# A nanobody against a mycobacterial P60-like protein

An asparagine sat in a loop of the target, offering hydrogen bonds from both its side chain and its backbone beside a hydrophobic stretch of strands and a nearby helix. The target was the putative secreted P60-like protein from Mycobacterium, and the binder was a 122-residue nanobody (VHH).

Target sequence: MAHGPGVALAKLRLPSPSGRAGIAVHAALSRLGRPYVWGATGPNQFDCSGLVQWAYAQAGVHLDRTTYQQINEGIPVPRSQVRPGDLVFPHPGHVQLAIGNNLVVEAPHAGASVRVSSLGNNVQIRRPLSGR

Starting nanobody: QVQLVESGGGSVQPGESLRLSCQASGRIEDLISVAWYRQAPGKQRELVARILVFGDKNYGDSAWGRFTISRDNTRNTVYLQMTSLNVEDTAVYYCNGAKIGPAPGPSLVSYWGRGTQVTVSS

The two are predicted to dock like this:
Amino acid sequence: MAHGPGVALAKLRLPSPSGRAGIAVHAALSRLGRPYVWGATGPNQFDCSGLVQWAYAQAGVHLDRTTYQQINEGIPVPRSQVRPGDLVFPHPGHVQLAIGNNLVVEAPHAGASVRVSSLGNNVQIRRPLSGR
Amino acid sequence: QVQLVESGGGSVQPGESLRLSCQASGRIEDLISVAWYRQAPGKQRELVARILVFGDKNYGDSAWGRFTISRDNTRNTVYLQMTSLNVEDTAVYYCNGAKIGPAPGPSLVSYWGRGTQVTVSS
Repeated sequence: MAHGPGVALAKLRLPSPSGRAGIAVHAALSRLGRPYVWGATGPNQFDCSGLVQWAYAQAGVHLDRTTYQQINEGIPVPRSQVRPGDLVFPHPGHVQLAIGNNLVVEAPHAGASVRVSSLGNNVQIRRPLSGR
Repeated sequence: QVQLVESGGGSVQPGESLRLSCQASGRIEDLISVAWYRQAPGKQRELVARILVFGDKNYGDSAWGRFTISRDNTRNTVYLQMTSLNVEDTAVYYCNGAKIGPAPGPSLVSYWGRGTQVTVSS
């Protein structure tokens, strides 16, 4: 049987944790090519943690401003269980956003732009929205 | 939506070379990544090589120093140049492409070719 009034109510609901992670990933990917600027938080220039913060803000989720705060968000995730929306820390002071297929999106450093890169082998991973 | 067609497989002797081709039905630049995977009988599918839309390349352990991935946007084709082939390289080689998916939905959508057989035997 077809969905009646439930379609209208679905438009008003806040997305699930996995839906919010998906919104964040799509937001970050919409910024491919935007320049890295230290201290920037979007919508058109980003540093590494600023991109992640801005992306999640589009999904209604507040993350802390700095990489050092973000590394404590949510729960730790082993690399084998990474999924889109997870925060990836390849080294101290840098954060990336997982997008699936062992890929990440990032604002990497001064002189570069928001880009897709490969997920590293030796990374820490945090999942800011659990319970999916 | 996106079709990926592999070609260039075949039977060769150890030490010989082959070049595999993966042709996309749409613009190859619309794929965020294109990769070659392989699966030998009784083994798990493994990454051989991947090229990202911005040019970065990754190689699996099996490909180290012997295989090269490249892209020709004018021909909508990604190549895998395989040299110094040995018996352990015998497998079906698959092309995989990933595209940014529309919101809402999965962030990436994967497409797989049907595969091309590479057989290395003396």

All structures and binding effects here were computed, and would need experiments to confirm them. Numbering is sequential along each chain, with no antibody scheme, and residues belong to the binder unless marked as the target's. Each variant was built on and compared with the template, meaning the best design up to that point.

At the start, CDR1 and CDR2 met the strands around target L103 and V116 to S118, and R50 reached the backbone of that asparagine, target N101. CDR3 covered target H26 and L29 in the helix, along with target I99 to N101.

## CDR3 at the helix and the base of CDR2

The predicted verdict on G105S with S107R was reduced binding. The G105 backbone had hydrogen-bonded to target H26, while S107 had rested on target V25 and bonded to the backbone of target I99. Both replacements only grazed the helix. Contacts also changed elsewhere, with L52 leaving target L103 and V116 and N96 gaining a bond to target N101. The losses may have outweighed the gains in this template, but neither change could be blamed individually.

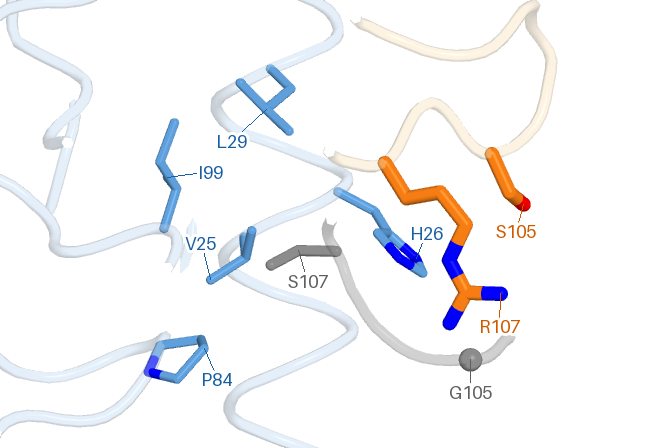
G105S and S107R near target V25, H26, L29 and I99, with old side chains in gray, new ones in orange and target residues in blue. Only one of the repeated predictions is pictured each time, with dashes for its possible hydrogen bonds; the text follows the consensus of the predictions, so the two can differ.

The complex with the binder bearing P106A was predicted to be far looser than with the template. P106 had only brushed target H26, yet the alanine variant could not be placed reliably. Proline restricts the backbone, so its role may have been to hold CDR3 in shape.

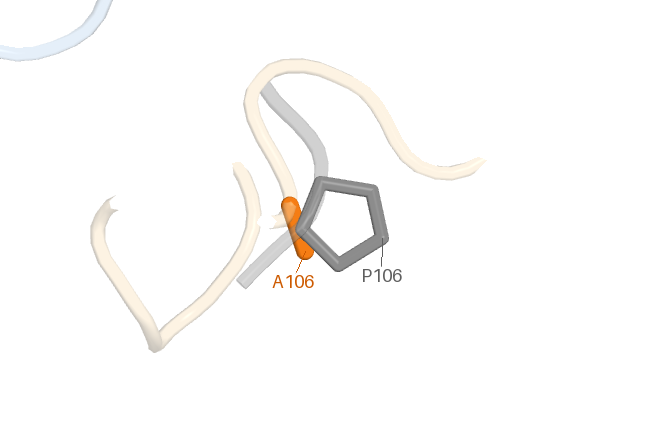
P106A, with no target residue near enough to be drawn.

For this binder, R50T was computed to be roughly binding-neutral, and it was not kept. Arginine had lain against target L103 and hydrogen-bonded to target S118 and the target N101 backbone, whereas threonine made no lasting contact. New interactions, including a bond from N96 to target N101, may have compensated.

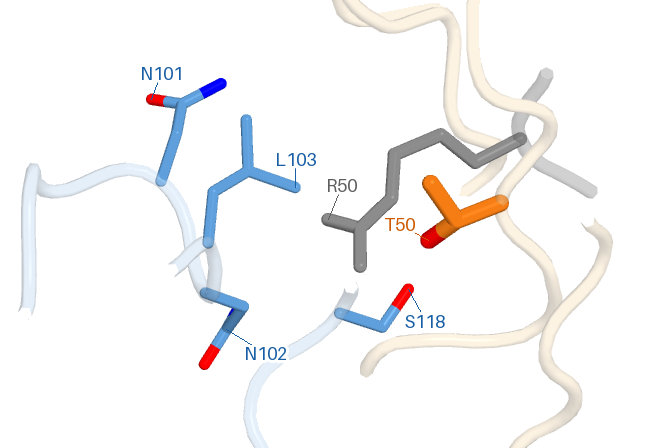
R50T beside target N101, N102, L103 and S118.

The modelled verdict on P102M was greatly reduced binding. The proline had made only a glancing contact with target H26, and with methionine no dependable pose emerged. Direct contacts did not explain this, although a more flexible CDR3 was again plausible.

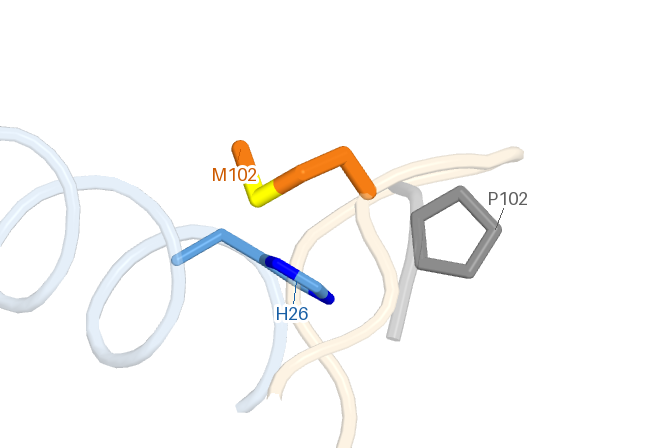
P102M laid onto the template's pose, near target H26.

With N58S and I100M together, the complex was expected to be much looser. N58 had hydrogen-bonded to target S118, and I100 had packed against target L29. The variant's position was too uncertain to assign new contacts. Flexible methionine may have fitted the helix less well than branched isoleucine, but the pair did not isolate that effect.

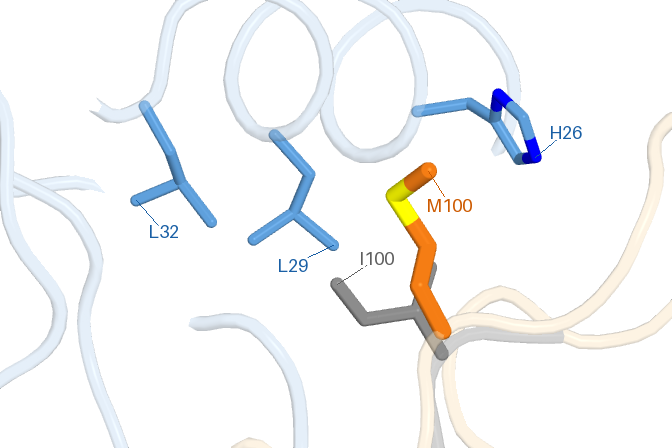
I100M near target H26, L29 and L32.

## The strand surface and the asparagine loop

Combining L52F, N58S and S107R was predicted to hinder binding severely. In the template, L52 had covered target L103, V116 and S117, and the other two residues had supplied hydrogen bonds to target S118 and I99. No convincing complex was obtained, which left the cause unresolved.

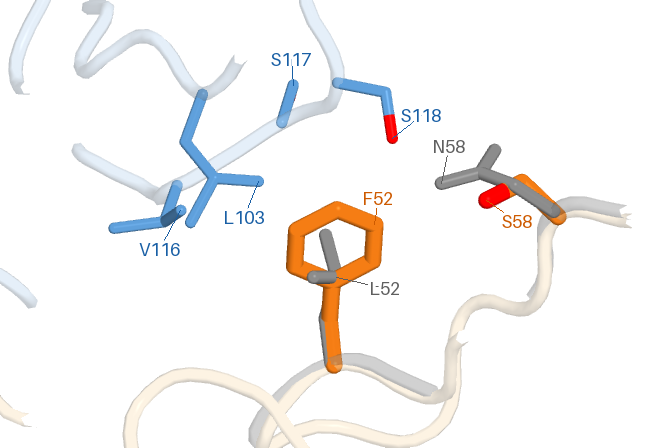
L52F and N58S laid onto the template's pose, with target L103, V116, S117 and S118.

For L108Y, the computed verdict was sharply reduced binding. Leucine had nestled against target I99, G100 and N101, while the tyrosine variant had no well-defined placement. A side chain lying over glycine comes close to the backbone, so a long, rigid ring may have been hard to accommodate.

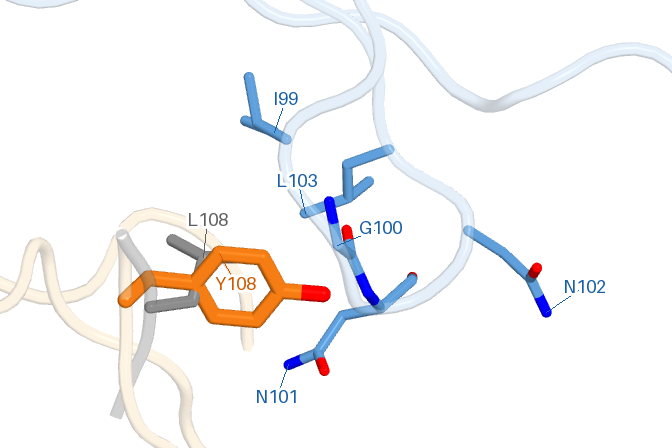
L108Y laid onto the template's pose, alongside target I99 to L103.

The binder bearing L52H and F54V formed a far looser complex in the prediction. L52 had sat on target L103, V116 and S117, and F54 had skimmed target L32 and V116. The new contacts could not be established. A polar histidine may have suited this hydrophobic patch poorly, though the smaller side chain at 54 could also have contributed.

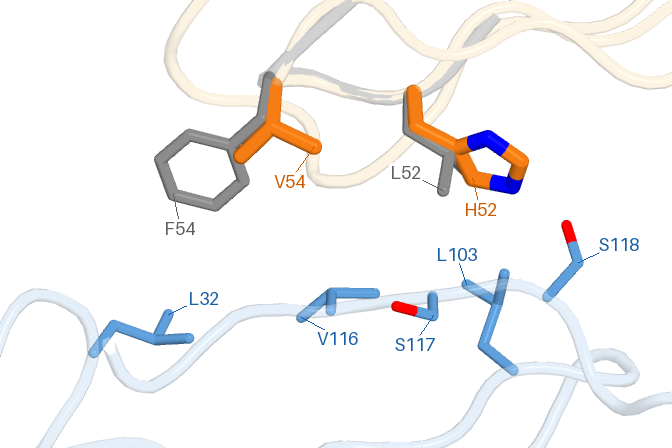
L52H and F54V laid onto the template's pose, near target L32, L103 and V116 to S118.

V53N was predicted to help binding, and this variant became the template. Neither valine nor asparagine held a steady contact with the target. Elsewhere, L52 lost its packing on target V116 and S107 lost its packing on target V25, so the contacts did not account for the gain.

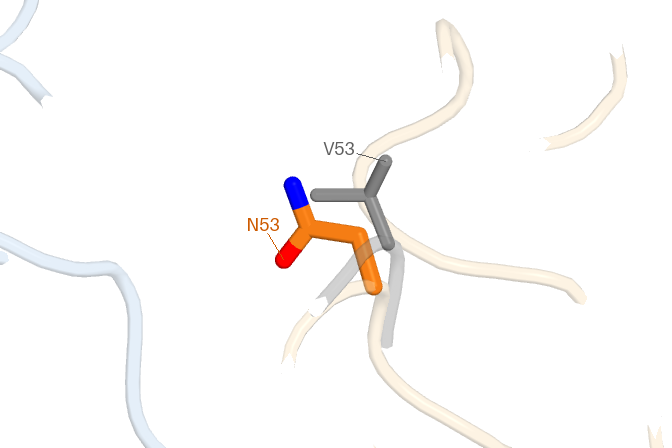
V53N, with no target residue within drawing distance.

The predicted verdict on L52F, S107R and S110L was improved binding, and all three were carried forward. F52 kept leucine's contacts with target L103 and S117 and extended to target S118. L110 packed against target N101, which serine had hardly reached. R107 gave up the bond to the target I99 backbone and only brushed the helix.

Framework residue Y37 also gained hydrogen bonds to target N101 and N102, while F54, A103 and L108 lost some packing. Broader cover of the strands and closer engagement of the loop may explain the gain. L52F and S107R had fared badly alongside N58S on the earlier template, so their effect appeared to depend on context.

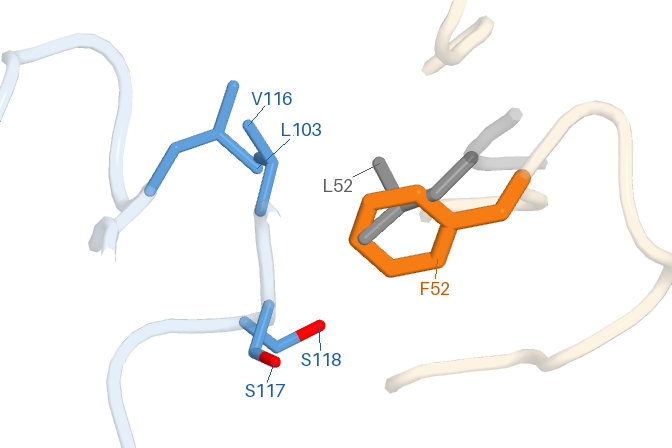
L52F against target L103, V116, S117 and S118.

## Side chains across CDR1, CDR2 and CDR3

The complex with I32A was modelled as far looser than with the template. I32 in CDR1 had packed on target V116, and alanine kept no stable contact. The binder shifted, and L47 came away from target N102, although the P106 backbone gained a bond to target H26.

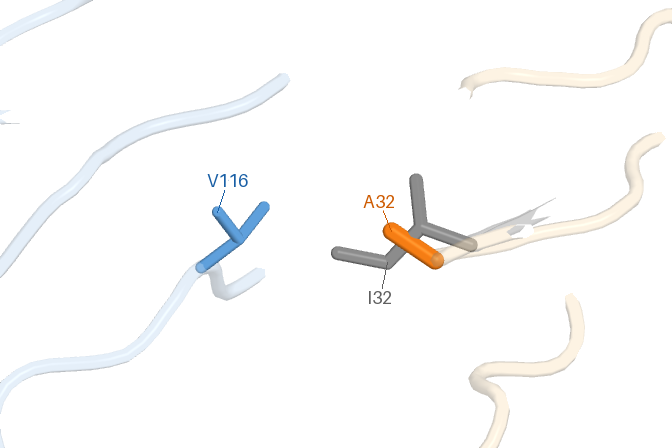
I32A next to target V116.

For this binder, I32V was also expected to hinder binding strongly. Valine is just one carbon smaller, yet it too lost target V116, the pose moved, and L47 again left target N102. F54 picked up packing on target R115. Together, the two variants suggested that position 32 needed the full reach of isoleucine.

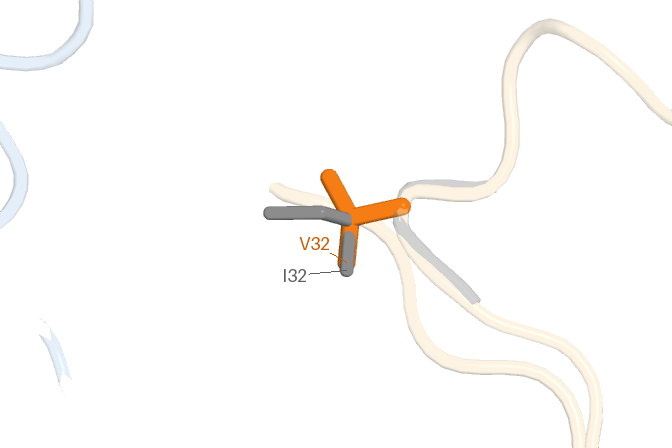
I32V with the old binder laid onto the new pose and no target residue close enough to show.

The computed verdict on L108S was much weaker binding. Leucine had covered target I99, G100 and L103 in this template, and the serine variant found no trustworthy pose. Taken with the tyrosine result, this pointed to a need for a medium-sized aliphatic side chain.

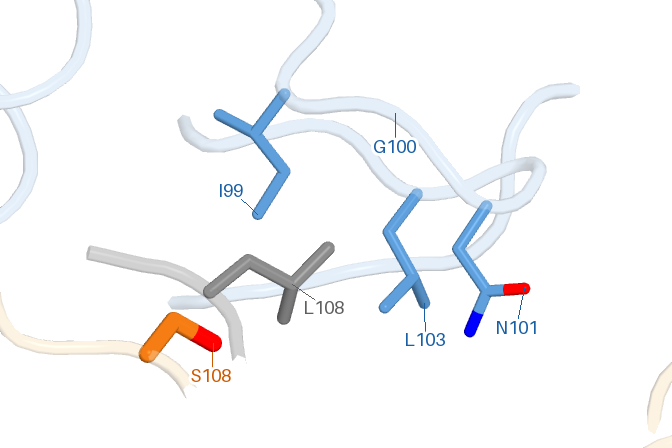
L108S laid onto the template's pose, near target I99, G100, N101 and L103.

With R50Y, N58W and P106V, the predicted complex was far looser. R50 had bonded to the target N101 backbone and touched target L103, N58 had rested on target S118, and P106 had lain against target L29 and S30. How the variant would sit remained unclear. Crowding by two aromatic rings and loss of the proline's rigidity were both possible causes.

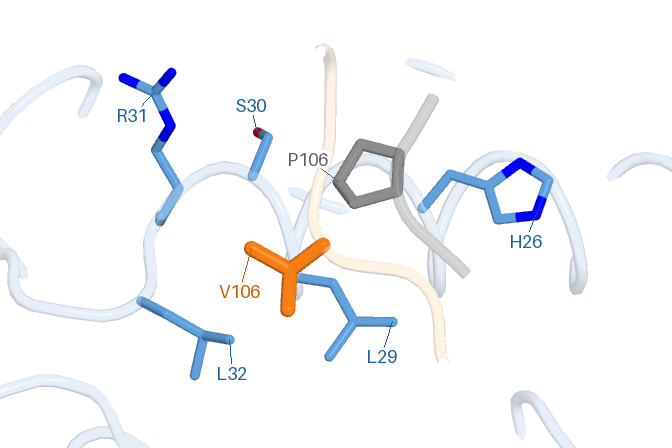
P106V laid onto the template's pose, near target H26 and L29 to L32.

I100N was computed to hinder binding greatly. Isoleucine had packed against target L32, and the asparagine variant could not be positioned with confidence. An amide facing leucine finds no side-chain partner for hydrogen bonding, which may explain the preference for a hydrophobic residue.

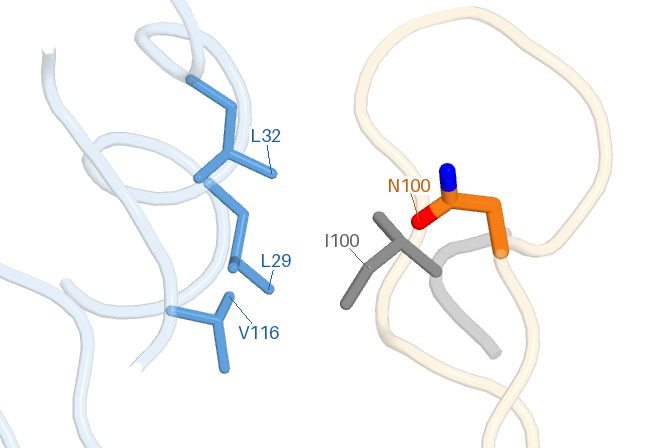
I100N laid onto the template's pose, with target L29, L32 and V116.

The modelled verdict on N58S with L110S was heavily reduced binding. N58 had contacted target S118 and L110 had covered target N101, but the variant gave no reliable arrangement. Returning position 110 to serine may have removed useful packing on the loop, though this was not tested alone.

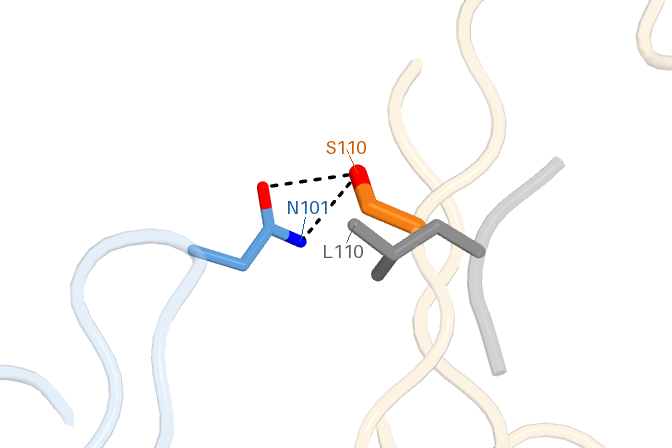
L110S beside target N101.

The complex with the binder bearing N58S and G105S was predicted to be tighter, and both changes were kept. S58 hydrogen-bonded to target S118, where asparagine had only packed in this template. S105 made no steady contact, whereas glycine had grazed target H26. The serine-to-serine bond was a plausible source of the gain, but neither change was isolated, and both had appeared earlier in poorer variants.

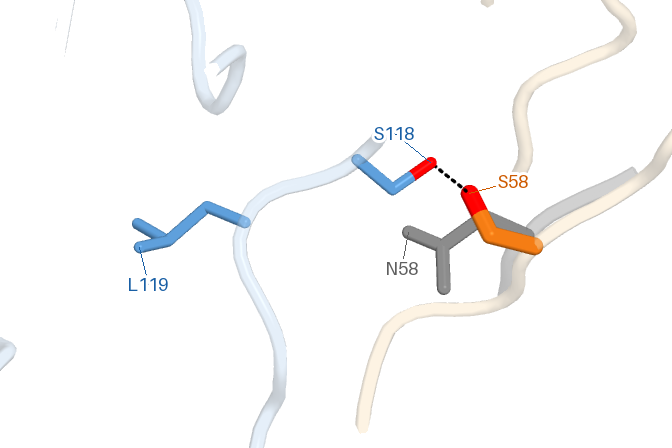
N58S near target S118 and L119.

## The whole interface

The best design carried L52F, V53N, N58S, G105S, S107R and S110L. It was predicted to bind far better than the starting nanobody, and its interface was modelled with confidence.

Final nanobody: QVQLVESGGGSVQPGESLRLSCQASGRIEDLISVAWYRQAPGKQRELVARIFNFGDKSYGDSAWGRFTISRDNTRNTVYLQMTSLNVEDTAVYYCNGAKIGPAPSPRLVLYWGRGTQVTVSS

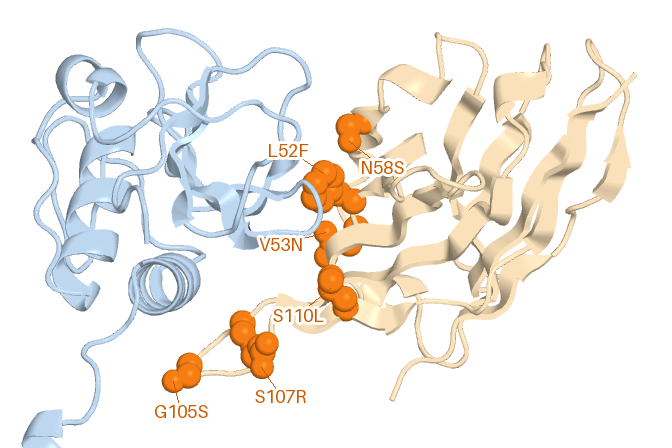
The final complex, with the target in pale blue, the binder in pale orange and side chains that differ from the start as orange spheres.

The predictions favored hydrophobic cover of the strands, with isoleucine at 32 on target V116, phenylalanine at 52 across target L103 and V116 to S118, and leucine at 108 over target I99, G100 and L103. Around the helix, they favored isoleucine at 100 on target L32 and proline at 106 on target L29 and S30.

At target N101, the preferred arrangement combined hydrogen bonds from Y37, R50 and N96 with packing from L110, although R50 had been replaceable by threonine in the starting design. Y37 and L47 also engaged target N102, and the Y59 backbone bonded to target N121. A small hydroxyl at 58 suited target S118 but, like F52, was favored only in a particular combination. Asparagine at 53 was preferred without any steady contact.

The predictions argued against shortening I32, making position 100 polar, putting a small polar or large aromatic residue at 108, and replacing the CDR3 prolines at 102 and 106, even where they scarcely met the target.